# Nanobody designs against a bacterial nucleotidyltransferase domain-containing protein

Target, a nucleotidyltransferase domain-containing protein from bacteria: MIPATGKTQVERVVRAFAEELVKRLGGQIYEVIWYGSTARGDAEEESDIDVAVICQSDDAKAEDFIWTIASEFGLEHDTFLDVRVISGERFYGEWGQLSYLAEDIQKEGIPIWKRSERATATN

Starting nanobody, numbered sequentially rather than by an antibody scheme: QVQLVESGGGLVQPGGSLRLSCAASGFTISKAVMGWYRQAPGKQRELVARFTFFGLTRYADSVKGRFTISGDNAKNTVYLQMNSLKPEDTAVYYCNAHVLRRGEYRYFEKYWGQGTQVTVSS

Here is the predicted structure of the unmutated complex.
Amino acid sequence: MIPATGKTQVERVVRAFAEELVKRLGGQIYEVIWYGSTARGDAEEESDIDVAVICQSDDAKAEDFIWTIASEFGLEHDTFLDVRVISGERFYGEWGQLSYLAEDIQKEGIPIWKRSERATATN
Amino acid sequence: QVQLVESGGGLVQPGGSLRLSCAASGFTISKAVMGWYRQAPGKQRELVARFTFFGLTRYADSVKGRFTISGDNAKNTVYLQMNSLKPEDTAVYYCNAHVLRRGEYRYFEKYWGQGTQVTVSS
């Protein structure tokens, strides 16, 4: 945890992470959402940063690739990005309506990046 | 059930060396991101060294070239070799683990050891 870390500094880290994800994965990334205690503003000093990445696939290859990027950013910023990789099919479907985790993300999360809604809507 | 037990701290003169050990139980270190942090009185805890199961390592700038993090999977133990110690290295050193867990989704669970005191003083 950085001594001057408020929500603004954590948000900058998450936004940079989202930009890198989109740079590497393009249209495969649907949304990046910052949630949990750091987003609520009630984080402890050593709290991890919770980030949801909504993307085309949540299979093991996608998770590993995204976690590699998250590990690089966490190391660089002396923090840990605890990333949840969730497919759009699951997040926008029935799981997203019924899961406590999905409810936390959707209700309390701060959207950081979202793919174009017009492109998403036509597909 | 998860335990991280640090050892190897103590009093040492400037220029000396110490090796810290962190014995892990309840998980395998090959399934975790392992690290060493330190906290001096009145200061915030800071990263000293970390390595990931992807093979990435990072050292704080103040310890590069002097400290080396390593692991022994057979003993399930992580080490911090500290050479050329300086008074400013005086701190409580903590072992930290982000352990990969599987539930509905893969996630990391964070654990801390209780710390071991390192004092560098003439």

None of these binders was made or tested, and all structures and binding effects are predictions.

## 1. H98→Y and Y105→E

Once H98→Y and Y105→E were introduced into the binder's CDR3, the predicted interaction with the target weakened. Neither this design nor the starting one could be placed reliably on the target, so no contacts explained the difference. The starting sequence remained the running best.

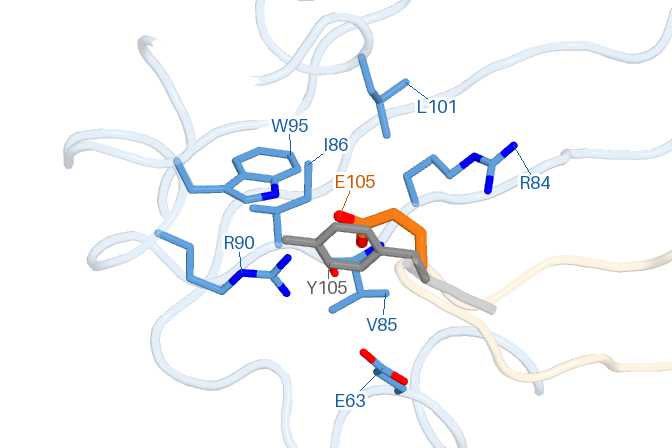
Y105→E near target R84, I86, W95 and L101, with the old side chain in gray, the new one in orange and target residues in blue. Each close-up shows one of several predicted models, with close polar atoms joined by dashes; only those that persist from model to model count as bonds in the text.

## 2. L56→Q and R106→L

Predicted affinity following L56→Q in CDR2 and R106→L in CDR3 increased over the running best. The binder now had a credible pose, with Q56 lying against target L75. Its L106 rested on target E63 and V85 and made a backbone-to-backbone hydrogen bond with V85, a strand residue.

Leucine plausibly suited the nonpolar valine better than arginine had, although the effects of the two changes could not be separated. Both were carried forward.

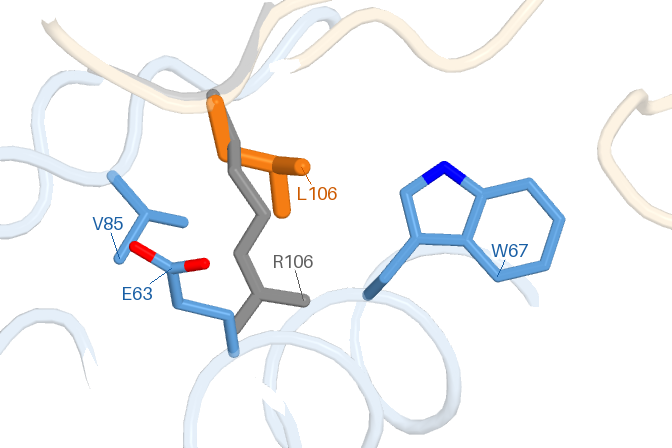
R106→L beside target E63, W67 and V85, with the old binder laid onto the new pose.

## 3. H98→K and F108→I

H98→K and F108→I, both in CDR3, improved predicted binding. The binder's K98 leaned on target F80, as the histidine had. I108 kept the phenylalanine's contacts with target W67 and F80 and added D82 and V83. Elsewhere, binder K110 gained a salt bridge with target D82, while binder V33 lost touch with F80.

The smaller isoleucine may have let the loop settle closer to the target strand, and added positive charge may have suited this acidic surface. Neither change was tested alone, and both were kept.

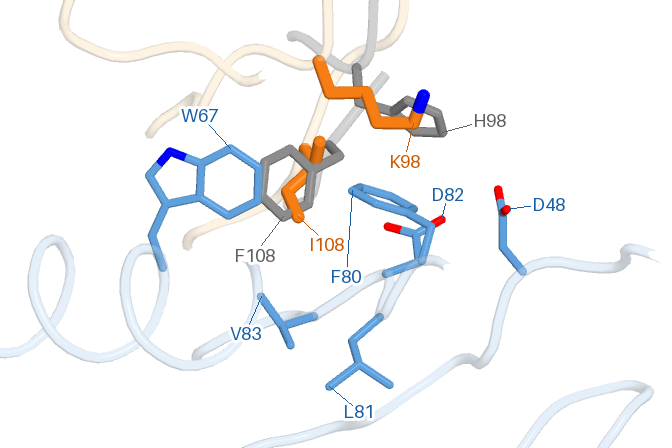
F108→I and H98→K near target W67, F80, D82 and V83.

## 4. L100→K

L100→K, when placed in CDR3 of the running best, shifted predicted binding favorably. The leucine had rested against target W67. Lysine preserved that contact and added a salt bridge with target D64. Binder R102 gave up its own bridge to D64 and hydrogen-bonded to the backbone of target D58, while binder I108 lost contact with D82.

Lysine probably fitted because its hydrocarbon stem could cover the tryptophan while its charged tip reached the neighboring acid. The change was retained.

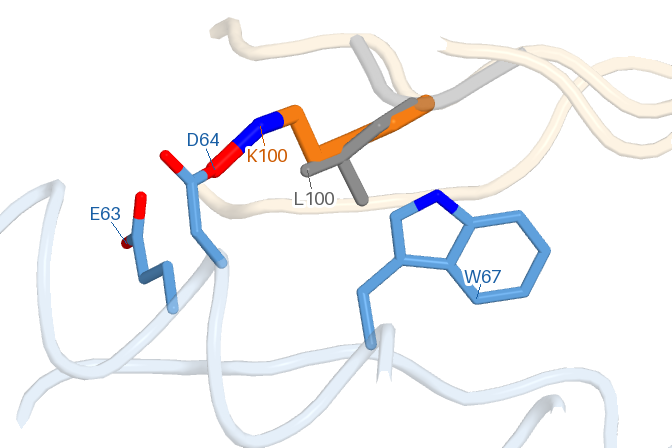
L100→K beside target E63, D64 and W67.

## 5. T52→L and F54→N

With T52→L and F54→N in CDR2, the binder was predicted to hold more tightly than the running best. T52 had touched only target L75, whereas L52 extended along the target helix to S71 and E72 as well. F54 had lain across target T68, S71 and E72, and N54 replaced those contacts with a hydrogen bond to E72. Binder I108 also regained target D82.

The pair seemed to divide the work, with leucine covering the helix and asparagine giving the glutamate a polar partner. They were carried forward together.

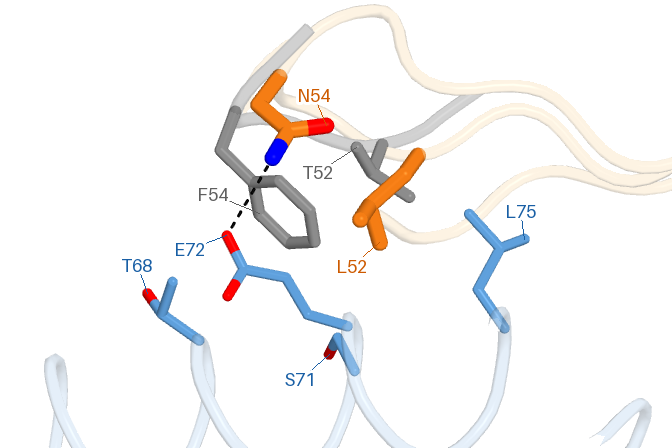
T52→L and F54→N near target T68, S71, E72 and L75.

## 6. F53→Y

For F53→Y in CDR2, the computed verdict was a loss. The binder's phenylalanine had nestled against target W67, T68 and S71, but tyrosine only grazed T68 and E72. The added hydroxyl probably did not fit where the plain ring had sat, displacing it from the tryptophan. F53 stayed.

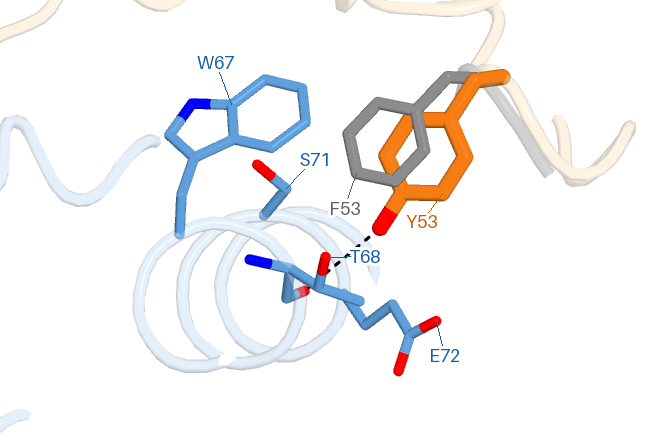
F53→Y beside target W67, T68, S71 and E72.

## 7. F53→R

Once F53→R was introduced, the modelled interaction weakened sharply. Arginine kept contact with target W67, formed a salt bridge with D64 and hydrogen-bonded to T68. It no longer touched S71, however, and binder R102 lost contact with target A60.

The new polar bonds apparently could not replace a flat, nonpolar ring seated on the helix. Target D64 also already had a partner in binder K100, which may have limited the value of another. The change was dropped.

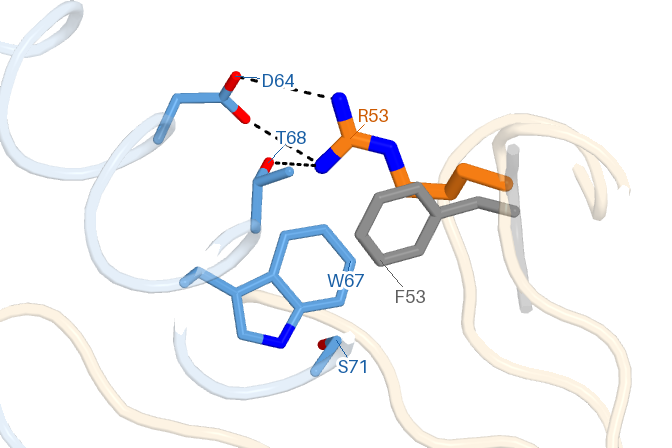
F53→R near target D64, W67, T68 and S71.

## 8. V33→L and L106→K

Expected affinity following V33→L in CDR1 and L106→K in CDR3 fell far below that of the running best. Binder V33 had touched target W67, and L106 had lain against E63 and V85, bonded to the V85 backbone. The new design had no dependable pose.

The larger leucine may have crowded the tryptophan, or lysine may have placed a charge against the valine. The latter would fit the uncertain poses of the earlier designs with arginine at 106, but neither change was isolated. Neither was kept.

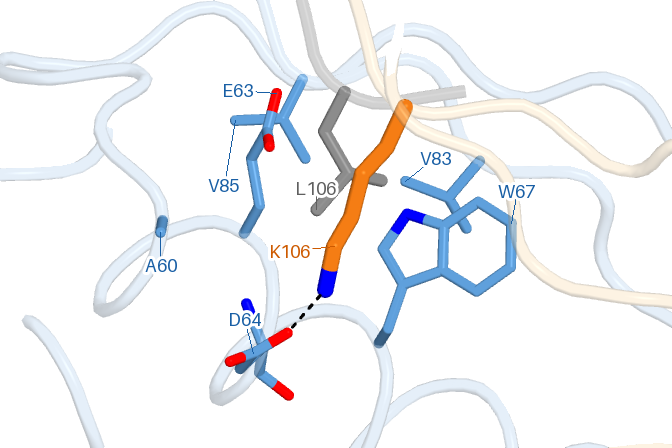
L106→K near target E63, W67, V83 and V85.

## 9. R58→Y and Y105→L

R58→Y in CDR2 and Y105→L in CDR3 greatly weakened predicted binding. Binder R58 had lain along target L75, hydrogen-bonded to its backbone and formed a salt bridge with D78. Binder Y105 had fitted against target R84, I86, W95 and L101. With both replaced, the binder's position became uncertain.

Tyrosine at 58 could not supply the charge for D78, and leucine at 105 offered no aromatic face. Either could have accounted for the loss, and both were discarded.

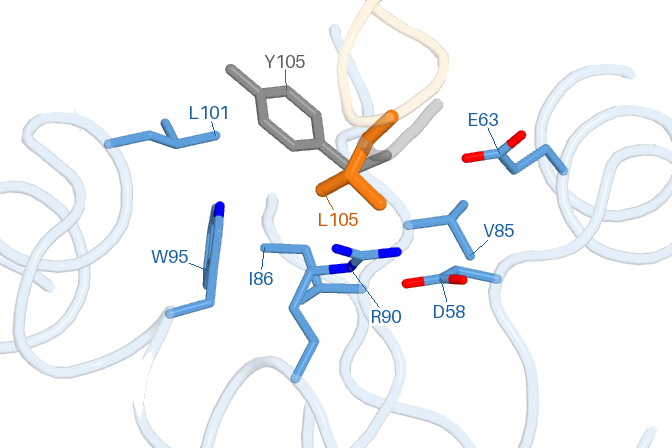
Y105→L near target I86, R90, W95 and L101.

## 10. K31→D

K31→D, when placed in CDR1 of the running best, moved predicted binding in a favorable direction. Both lysine and aspartate only brushed target W67. The contact gains came elsewhere, as binder V33 returned to target F80 and binder R102 recovered its salt bridge with D64.

The contacts at position 31 did not explain the result, and any benefit may have come indirectly through the neighboring loops. D31 was carried forward.

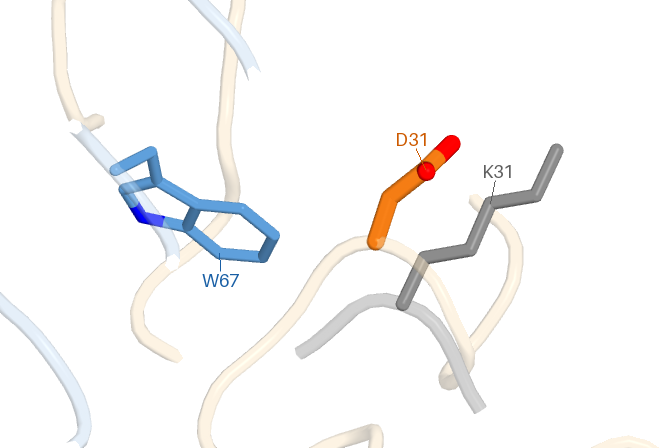
K31→D beside target W67.

## 11. Y105→R

With Y105→R in CDR3, the binder was predicted to be much looser than the running best. Arginine left the tyrosine's site on target R84, I86, W95 and L101. It instead formed salt bridges with target D58 and E63, lay against D58 and hydrogen-bonded to its backbone, while coming close to the like charge of target R90.

Binder R58 gained contact with target D78, and binder L106 gained a backbone hydrogen bond to E63. Against that, binder E104 lost its contact and backbone hydrogen bond with R90, and binder Q56 lost its hydrogen bond to target E72. Uncovering the largely hydrophobic patch probably cost more than the new bonds returned. Y105 stayed.

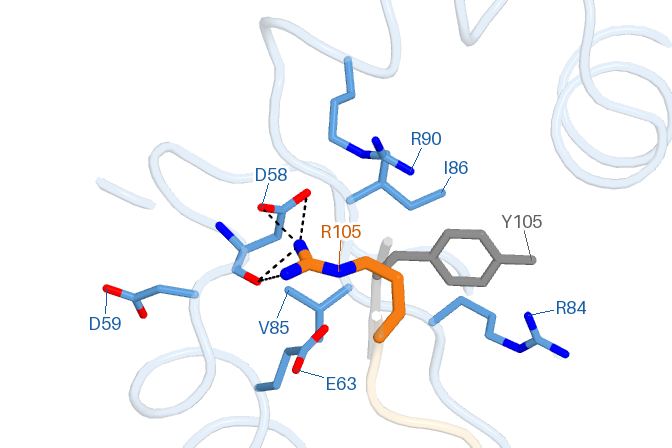
Y105→R near target D58, E63, R84, I86 and R90.

## 12. F53→Y and I108→F

For F53→Y in CDR2 with I108→F in CDR3, the modelled verdict was a loss. Binder Y53 rested on target T68 and hydrogen-bonded to E72, but again gave up W67 and S71. F108 kept the isoleucine's contacts with target W67, F80 and D82 and added V83. Binder V33 lost target F80, and binder Q56 lost its hydrogen bond to E72.

Since F53→Y alone had been unfavorable in design 6, it might explain this result too, leaving the effect of F108 unresolved. Neither change was adopted.

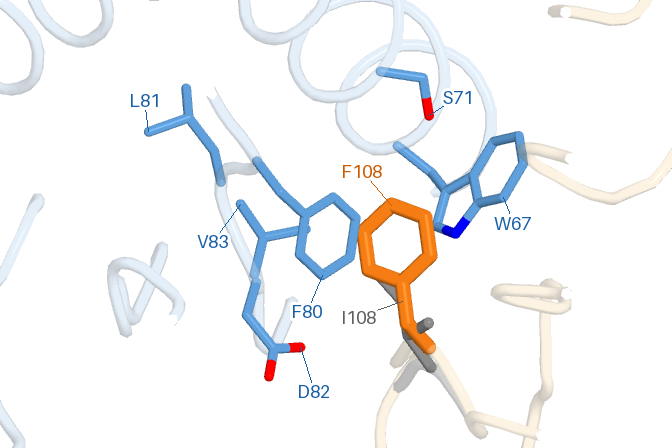
I108→F near target W67, F80, D82 and V83.

## 13. K100→R and Y105→R

Once K100→R and Y105→R were introduced into CDR3, the predicted interaction became much weaker. No reliable pose remained to compare with binder K100's hold on target D64 and W67, or Y105's seat on R84, I86, W95 and L101.

Y105→R had already caused a large predicted loss alone, so this design said little about arginine at 100, which preserved the charge. The running best was unchanged.

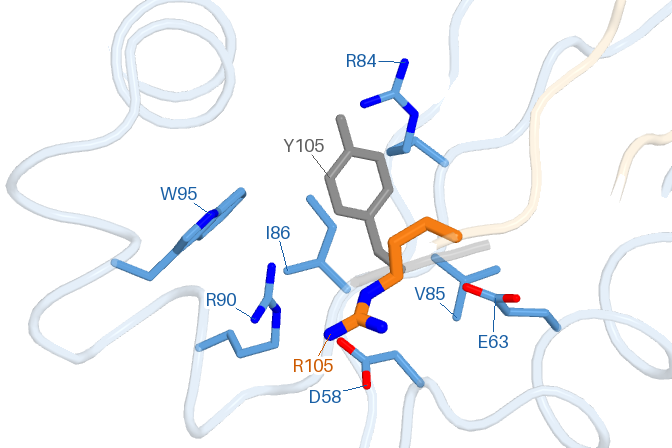
Y105→R near target D58, E63, I86, R90 and W95.

## 14. I108→L

Computed affinity following I108→L in CDR3 decreased steeply relative to the running best. Isoleucine had sat against target W67, F80 and D82, whereas the leucine design could not be positioned with confidence.

The two residues are similar in size and hydrophobicity, so shape was the likelier cause. Isoleucine branches nearer the backbone and favors extended conformations. Phenylalanine lacks that branch and had still held a pose here, so branching could not be the whole explanation. I108 was retained.

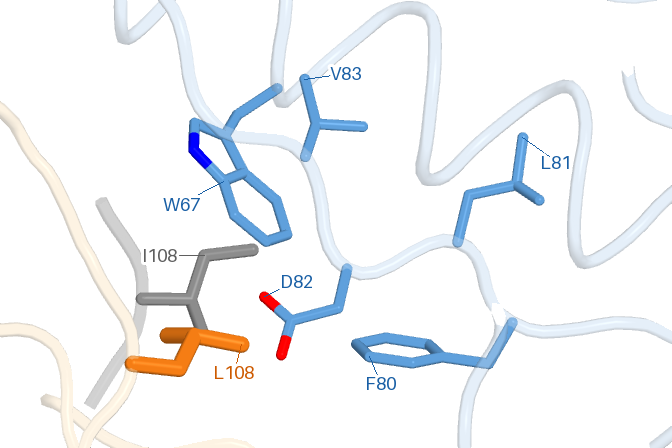
I108→L beside target W67, F80, D82 and V83.

## 15. E104→Y and K110→Y

E104→Y and K110→Y, both in CDR3, severely weakened predicted binding. Binder E104 had rested against target R90 and made a backbone hydrogen bond with it, while binder K110 had formed salt bridges with target D48 and D82. The double tyrosine design had no trustworthy pose.

Each change removed a charge that complemented the nearby target surface, a plausible cause of the loss, though their shares were unknown. Both were set aside.

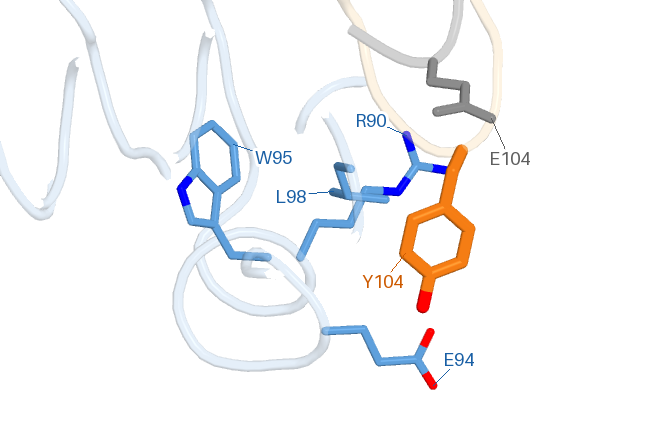
E104→Y near target R90, E94, W95 and L98.

## What the predictions favored

Design 10 was the best overall, with a confidently modelled interface and far stronger predicted binding than the start. It carried K31→D, T52→L, F54→N, L56→Q, H98→K, L100→K, R106→L and F108→I.

Final nanobody: QVQLVESGGGLVQPGGSLRLSCAASGFTISDAVMGWYRQAPGKQRELVARFLFNGQTRYADSVKGRFTISGDNAKNTVYLQMNSLKPEDTAVYYCNAKVKRRGEYLYIEKYWGQGTQVTVSS

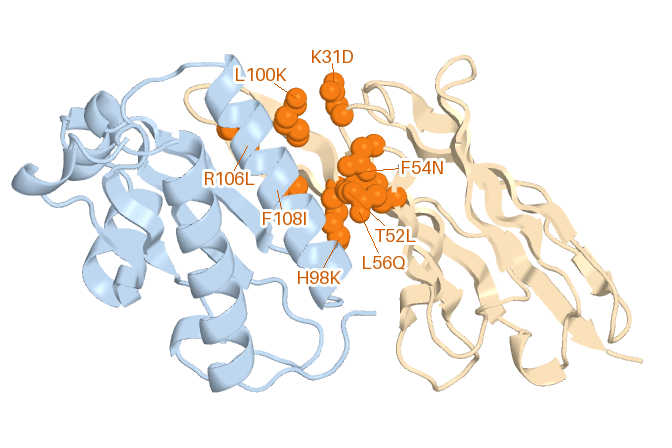
The final complex, with the target in pale blue, the binder in pale orange and side chains that differ from the start as orange spheres.

The predictions favored close-fitting hydrophobic side chains in CDR2 and CDR3. Single changes gave the clearest support to binder F53 on target W67, T68 and S71, binder Y105 on R84, I86, W95 and L101, and binder I108 on W67, F80 and D82. Paired changes supported binder L106 against target V85 and binder L52 along S71, E72 and L75. The binder's V33 and K98 also covered target F80.

Around these, the favored design met the target's acids with positive side chains: binder K100 at D64, R102 at E63 and D64, R58 at D78, and K110 at D48 and D82. Of these, only K100 was tested alone. Binder N54 and Q56 offered neutral amides to target E72, and binder E104 lay against target R90. Aspartate was preferred to lysine at binder position 31, for unclear reasons.

The predictions argued against tyrosine or arginine at binder position 53, arginine at 105 and leucine at 108. Less certainly, they discouraged a positive charge at 106 and tyrosine in place of the charged residues at 58, 104 and 110. A new salt bridge was favored when it preserved the existing nonpolar contact, as with K100, and disfavored when it came at the expense of a well-seated aromatic ring.